The target is thioredoxin domain-containing protein 17 from Trichoplax, possibly a single domain of it.

Target sequence: MARLAVVGLKELLQVIAENKSRYTTIFVKYYGDYDDHGLSWCPDCVKAEPIIDKIFSELKDNVLLVSCAVGDRPKWKDQENEFRKHEIIQLKSIPTLIEWGTVRYFT

Starting nanobody, numbered sequentially like the target: EVQLVESGGGLVQPGGSLRLSCAASGGTFSFFGIGWFRQAPGKEREFVAAIVESGVHLAYADSVKGRFTISADNSKNTAYLQMNSLKPEDTAVYYCAKRQYNSYGDWGQGTLVTVSS

Modelled complex:
């Protein structure tokens, strides 16, 4: 199992396009961005880390997990956030874990 | 409960290298983040580096960027701080700590690094 980190929608779409043929399954974890000391403003995101890490530690090498930062707290609380407004993603909460290319959500 | 023990400190000449270790018990780094801090005599403890998001997000203080590299080995429940091109101003006691929601905690006892000719 492999992991990558991206910030924002543009990087997410690029990484998925670059890795689509390399992996059978791509998961995306949407989360609140870290500050310059590696601290999170999103307590639910921090609580979910060990659960997600355990699930993914048991997965095979043909799975990619992309960790996608959706912004700092003000950017996430803005209803015009690009992930909230996206025609398909329509992100409602964080953390959110999804299998890319499906409507399957894991929270 | 996570217990953290730092090691690898010592005396080194300017320009030299050291690798610090932060060994964890009672948990794994896949379940928490780790930060490195340092405190020189008479100064406040300052942030050095952090590895979070299960290893894919790294943060560094400006004073150490390009010289220090943080990493982790989940199979050994250990984080590392590789320190290259060391300077006398890097002399400090180095601590590792577990990232919590909005702070660092579960501090280790520290390991002394002395950079002197």
């Amino acid at each position: 199992m492999a992991r990558l980190a991206v910030v924002g929608l543009k990087e997410l779409l690029q990484v998925i396009a670059e890795n689509k043929s390399r992996y059978t399954t791509i998961f995306v974890k949407y989360y609140g961005d870290y500050d310059d000391h590696g601290l999170s403003w999103c307590p639910d995101c921090v609580k979910a880390e060990p659960i997600i890490d355990k699930i993914f530690s048991e997965l095979k090498d043909n799975v990619l997990l992309v960790s996608c930062a959706v912004g700092d707290r003000p950017k996430w609380k803005d209803q015009e956030n690009e992930f909230r407004k996206h025609e398909i993603i329509q992100l409602k909460s964080i953390p959110t874990l999804i299998e890319w290319g499906t409507v399957r959500y894991f929270t | 409960e996570v217990q953290l023990v730092e090691s690898g400190g010592g005396l080194v000449q300017p320009g030299g290298s050291l690798r610090l270790s932060c060994a964890a018990s009672g948990g794994t780094f896949s379940f928490f983040g780790i930060g490195w801090f340092r405190q020189a005599p008479g100064k406040e403890r300052e942030f050095v580096a952090a590895i979070v998001e299960s290893g894919v997000h790294l943060a560094y203080a400006d004073s150490v960027k390009g010289r220090f590299t943080i990493s982790a080995d989940n199979s050994k429940n250990t984080a590392y701080l590789q320190m290259n091109s060391l300077k006398p101003e890097d002399t400090a006691v180095y601590y590792c700590a577990k990232r919590q929601y909005n702070s660092y905690g579960d501090w280790g006892q520290g390991t002394l690094v002395t950079v002197s000719s």

All structures and outcomes here are computed predictions, and none has been measured.

## Variant 1

What happens when the binder takes S30->N and Y104->L? The pair is predicted to destabilize the complex severely. S30, in CDR1, only grazes target D53, whereas Y104, in CDR3, hydrogen bonds to the backbone of target H37 and rests against L39. Leucine cannot make that bond, a plausible cause, but the variant cannot be placed reliably and the two mutations are not separated.

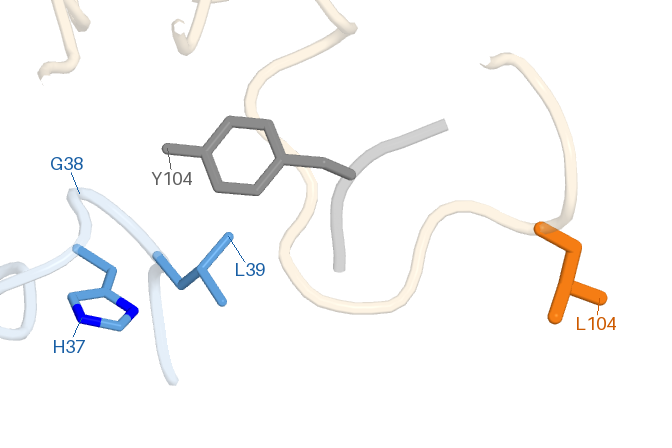
Y104->L laid onto the earlier pose near target H37, G38 and L39, with the old side chain gray, the new one orange and target residues blue. In every panel, a dashed line is a polar contact in that particular model; a bond that most other predictions lack is treated as absent in the text.

## Variant 2

How do S54->E and S103->K compare with the running best? Predicted stability is about unchanged. In CDR2, S54 hydrogen bonds to target R3 and D53, while glutamate only brushes R3. Position 103 loses a marginal contact with target L39. The binder shifts, bringing its A59 against target D36 and H37, which may offset the losses. The starting design remains the running best.

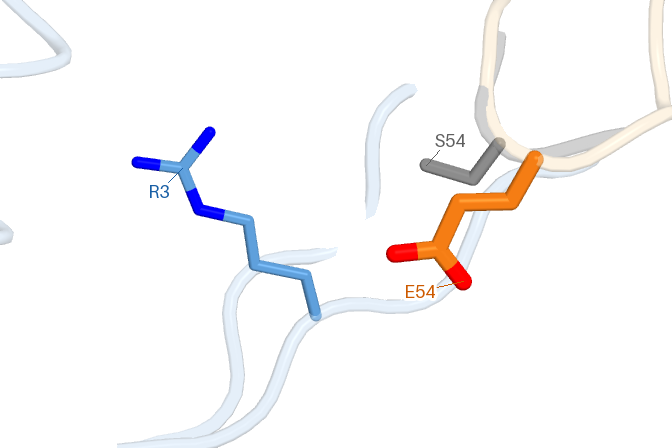
S54->E near target R3, with the old binder laid onto the new pose.

## Variant 3

What does Y104->Q do alone? It gives a predicted loss. Glutamine keeps neither the bond to the target's H37 backbone nor the packing against L39. Binder R99 picks up a bond to that backbone, apparently without making up the difference. Polarity alone seems insufficient at 104, where tyrosine offers both a packing surface and a hydroxyl on a rigid ring.

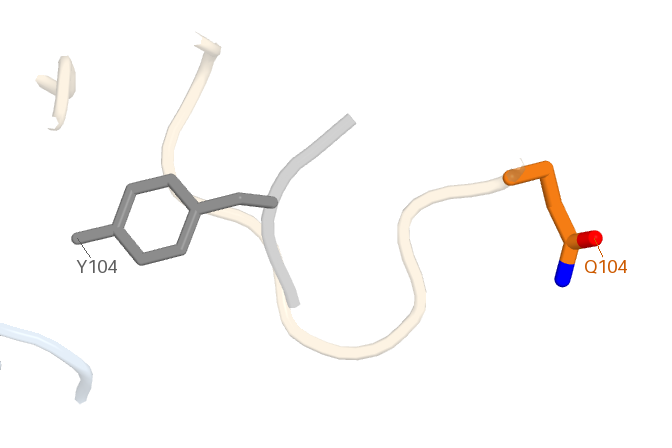
Y104->Q, with the old binder laid onto the new pose and no target residue close enough to draw.

## Variant 4

What follows from E53->D with R99->Y? A large predicted loss, with no dependable docking arrangement. Binder E53, in CDR2, forms a salt bridge with target K29, hydrogen bonds to Y34 and S67, and lies against Y31. Binder R99, in CDR3, pairs with target E49 and covers L39 and V46. Shortening the first and removing the second's charge could each be costly.

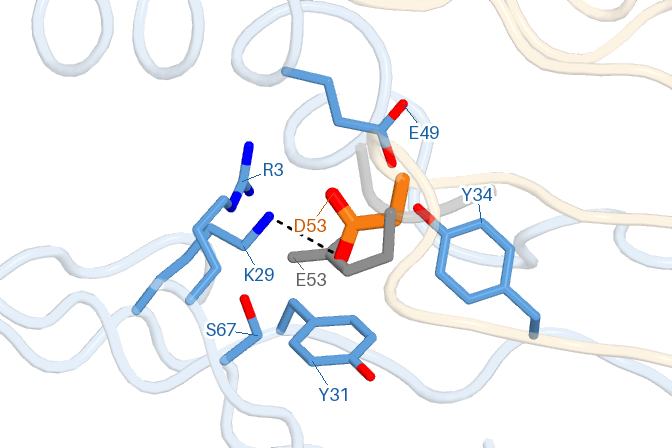
Binder E53->D among target R3, K29, Y31, Y34, E49 and S67.

## Variant 5

How does the binder fare with V56->L and Y104->I? These are predicted to destabilize the complex greatly, and its geometry becomes uncertain. V56, in CDR2, sits against target strand residues R3, L4 and A5, where leucine might crowd. Isoleucine at 104 has no polar group for the target's H37 backbone. Either mutation could be responsible.

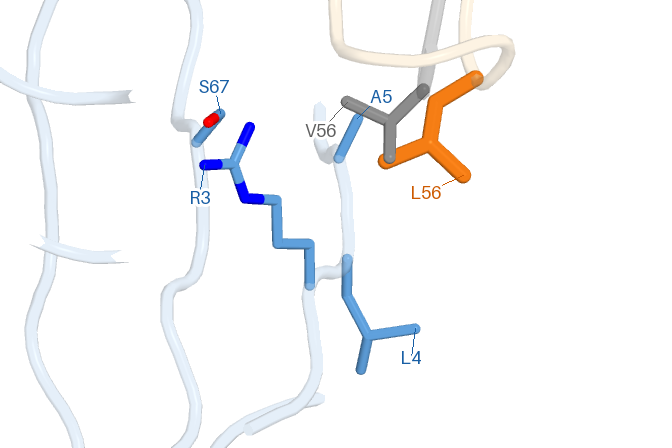
V56->L beside target R3, L4, A5 and S67.

## Variant 6

What about two aromatic swaps, Y101->W and Y104->F? The predicted loss is large, and no reliable binding mode emerges. Y101, in CDR3, leans on target helix residue P43, and tryptophan needs more room. Phenylalanine keeps the ring at 104 but lacks the hydroxyl. That group may matter, though the simultaneous change at 101 leaves this unproven.

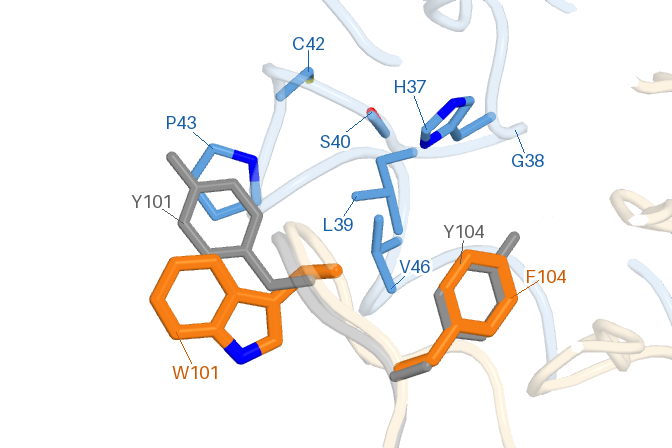
Y101->W and Y104->F laid onto the earlier pose, near target H37, G38, L39, S40, P43 and V46.

## Variant 7

Where do S30->G and Y101->N leave the complex? At roughly the same predicted stability. Position 30 loses its faint touch on target D53, and position 101 trades packing against target P43 for a glancing contact with V46. Meanwhile binder N102 gains a bond to the backbone of target S40. The ring at 101 looks dispensable, but neither mutation is kept.

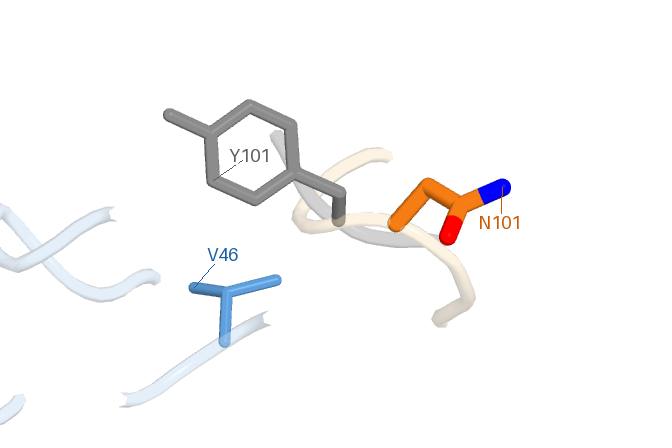
Y101->N near target V46, with the old binder laid onto the new pose.

## Variant 8

What is the effect of S54->V with Y101->K? It is a predicted loss. Valine cannot make serine's hydrogen bonds to target R3 and D53, and lysine brings a charge where a ring met target P43. The variant's placement is too uncertain to show which matters.

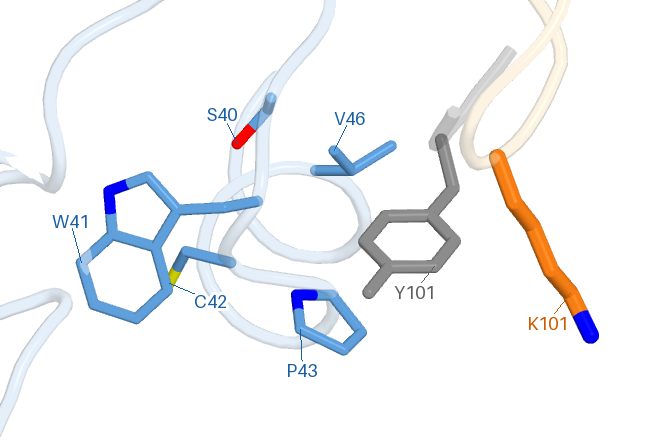
Y101->K beside target S40, W41, C42, P43 and V46.

## Variant 9

What do H57->K and R99->E do together? They are predicted to stabilize the complex, and both enter the running best. In CDR2, H57 rests against target Y34, while the longer, positive lysine forms a salt bridge with target D33. Position 99 gives up its own bridge to target E49 and holds no consistent contact. The binder shifts, setting framework F47 against target D36 and G38. The new bridge is a plausible source of the gain, but neither mutation is tested alone.

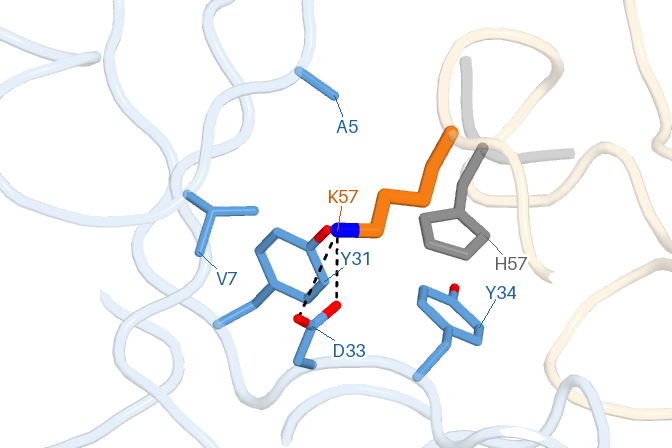
H57->K among target A5, V7, Y31, D33 and Y34.

## Variant 10

How does the new running best respond to Y101->G? With a predicted gain, so glycine is carried forward. The tyrosine, by now lying against target E49 and P50 and bonded to D53, gives way to a residue that only skims S40, P43 and V46. As the binder shifts, its V52 meets target G38, its S54 bonds to target E49, and its K57 bonds to target Y31. Removing the ring probably lets CDR2 settle more favorably.

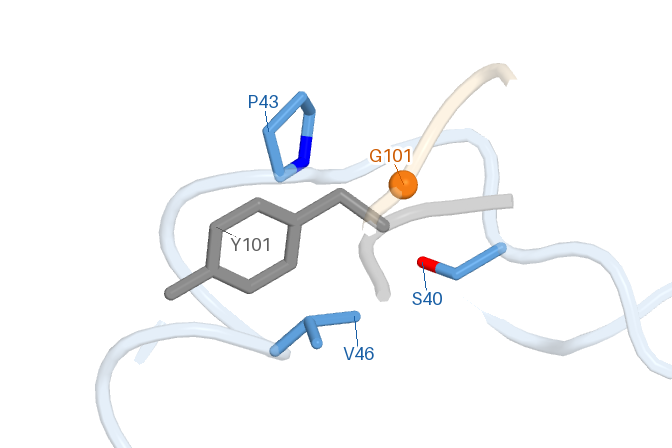
Y101->G near target S40, P43 and V46, with the old binder laid onto the new pose.

## Variant 11

What comes of V56->T with N102->G? The complex is predicted to be strongly destabilized, and the binder docks differently. Threonine loses valine's packing against target R3 and A5 and just reaches V7. Glycine at 102 keeps the backbone bond with target S40 and adds one to Y34, but no longer covers P43. Lost packing at either position could explain the result.

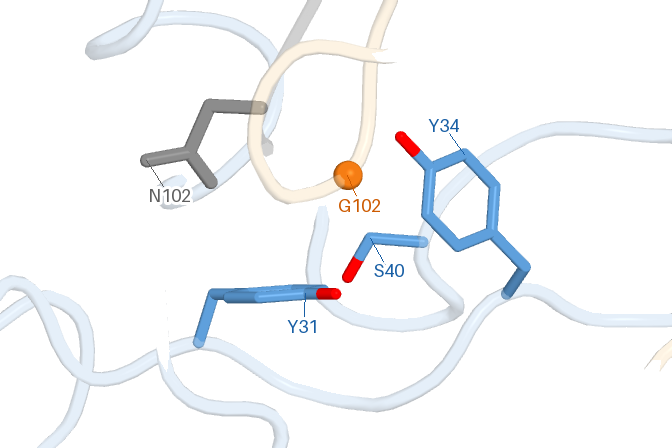
N102->G near target Y31, Y34 and S40, with the old binder laid onto the new pose.

## Variant 12

How do F32->Y and E53->Q fare? They are predicted to destabilize the complex. F32, in CDR1, lies against target E49, P50 and D53, contacts that tyrosine does not maintain. Binder E53 now forms salt bridges with both target R3 and K29. Neutral glutamine still touches Y31 and Y34 and bonds to Y31, but loses both bridges, a likely though unisolated cause.

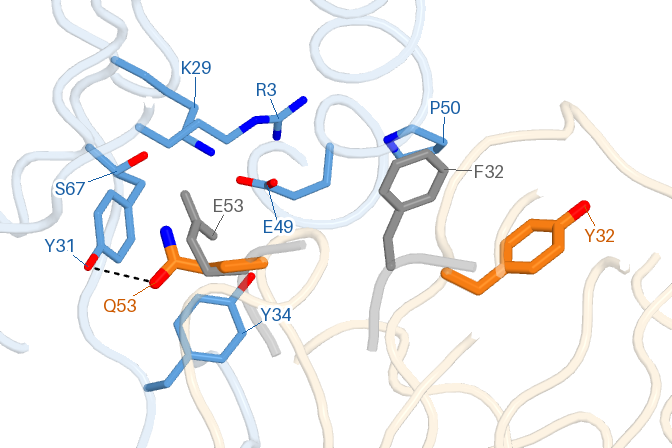
Binder E53->Q and F32->Y near target R3, K29, Y31, Y34, E49, P50 and S67.

## Variant 13

What if K57->H and G101->Y restore two starting residues? The result is a large predicted loss. Histidine keeps only the contact with target Y34, losing the D33 salt bridge, the Y31 bond and the packing against A5. Tyrosine regains target E49, P50 and D53, but the binder shifts and its E53 loses the bridge to target R3. The returning ring seems to make its contacts at CDR2's expense.

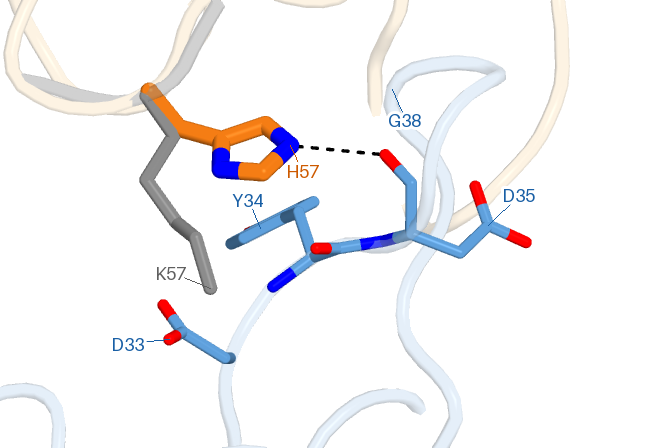
K57->H near target D33, Y34, D35 and G38, with the old binder laid onto the new pose.

## Variant 14

What do G101->P and Y104->N bring? A steep predicted loss, with no trustworthy model of the complex. Proline restricts the backbone where glycine passes close to target S40, P43 and V46. Asparagine is probably too short to replace Y104, which now bonds to the backbones of target H37 and G38 while covering L39. Their separate costs are unknown.

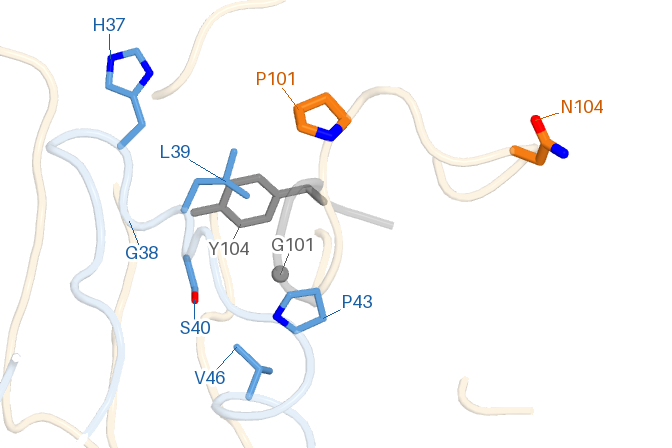
Y104->N and G101->P laid onto the earlier pose, near target H37, G38, L39, S40, P43 and V46.

## Variant 15

What does binder E53->D do by itself? It is predicted to destabilize the complex sharply. Aspartate keeps the salt bridge with target K29 and a bond to Y34, but loses the R3 bridge, the S67 bond and the packing against Y31. It also remains near the like charge of target E49. Charge alone is evidently insufficient: glutamate's extra methylene appears necessary to reach all these partners.

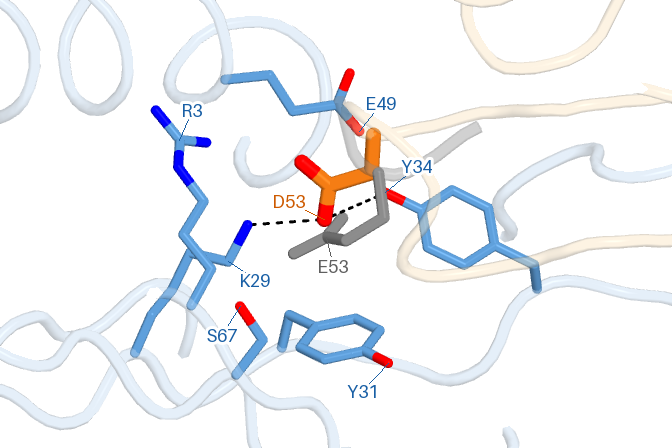
Binder E53->D beside target R3, K29, Y31, Y34, E49 and S67.

## Variant 16

What is the outcome of S54->G with E99->R? A predicted loss. Glycine gives up serine's bonds to target R3 and E49. In the running best, E99 lies against target Y34 and L39 and bonds to the S40 backbone. Arginine keeps L39 and recovers the bridge to E49, but that backbone bond disappears, as do binder N102's contacts with target S40 and P43. Holding this loop may be worth more than the bridge, though the pairing clouds the comparison.

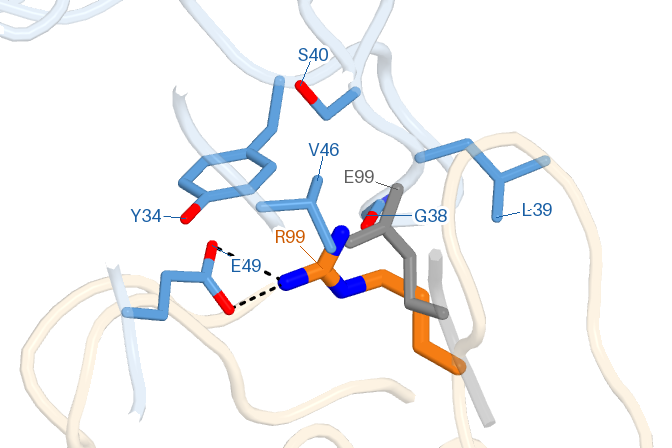
E99->R among target Y34, G38, L39, S40, V46 and E49.

## Variant 17

How does A50->V fare alongside S54->G? Together they are predicted to destabilize the complex heavily. A50, in CDR2, scarcely reaches target H37 and G38, whereas valine presses against G38. Position 54 loses its bonds to the target. The binder shifts, and its E53 no longer packs against target Y31, Y34 or S67. The added bulk at 50 may lever CDR2 out of place.

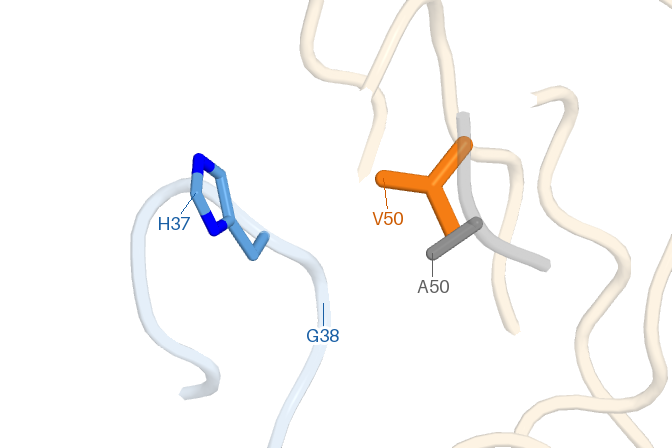
A50->V beside target H37 and G38.

## Variant 18

What happens with A50->N and Y104->I? There is a large predicted loss, and the binder finds no convincing position. Asparagine adds bulk beside target H37 and G38, while isoleucine cannot make tyrosine's bonds to their backbones. Both mutations face the same target loop, and either could disturb it.

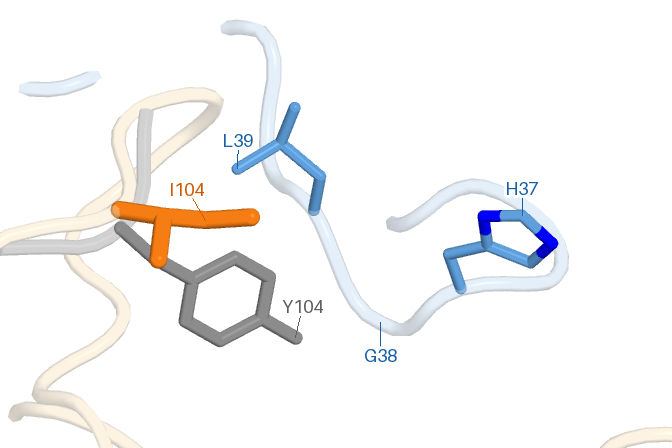
Y104->I laid onto the earlier pose near target H37, G38 and L39.

## Variant 19

What do F32->Y and S54->G do as a pair? They are predicted to stabilize the complex, and both are kept. Tyrosine drops phenylalanine's contacts with target E49, P50 and D53, and glycine only grazes target R3 and E49, where serine made bonds. Binder A59 gains packing against target H37, but the contacts do not really explain the gain. Both mutations appear earlier in losing pairs, which points suspicion at their partners there, E53->Q, E99->R and A50->V.

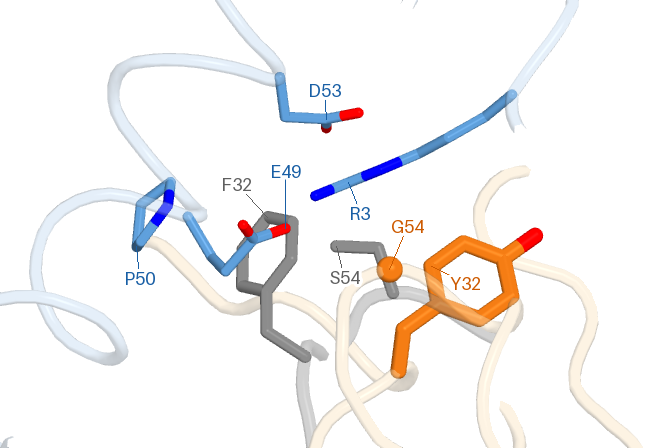
S54->G and F32->Y near target R3, E49, P50 and D53.

## What the target wants

Variant 19 is the overall best. It carries F32->Y, S54->G, H57->K, R99->E and Y101->G, has a confidently modelled interface, and shows a large predicted gain over the start.

Final sequence: EVQLVESGGGLVQPGGSLRLSCAASGGTFSFYGIGWFRQAPGKEREFVAAIVEGGVKLAYADSVKGRFTISADNSKNTAYLQMNSLKPEDTAVYYCAKEQGNSYGDWGQGTLVTVSS

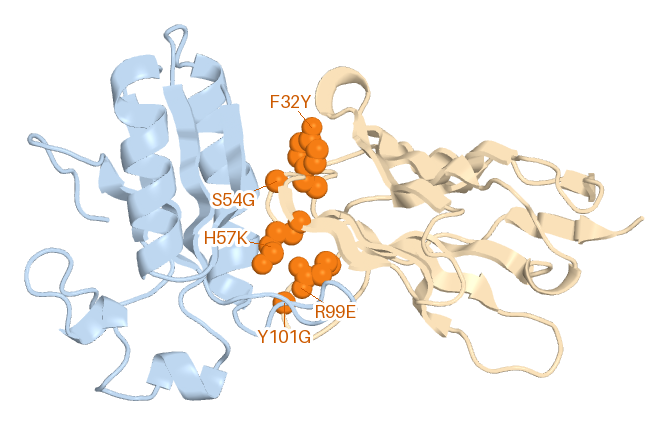
The whole final complex, with the target pale blue, the binder pale orange and side chains that differ from the start as orange spheres.

The predictions favor an interface carried by CDR2 and CDR3. Binder position 53 calls for glutamate, with the charge and reach to engage target R3, K29, Y31, Y34 and S67. Position 104 calls for tyrosine, bonding to the backbone of target H37 and G38 and covering L39. Every variant replacing either residue gives a predicted loss.

With less certainty, since these are tested only in pairs, the predictions favor lysine at 57 for target D33 and Y31, valine at 56 against target R3 and A5, and glutamate at 99 and asparagine at 102 along the target's S40 loop. Binder F47, V52 and A59 add packing around target Y34, H37 and G38, though they are never varied.

Small residues suit positions 101 and 54, and probably 50. The predictions discourage shortening or neutralizing binder E53, replacing Y104, and adding bulk at 50 or 101, even when the larger side chain makes contacts of its own.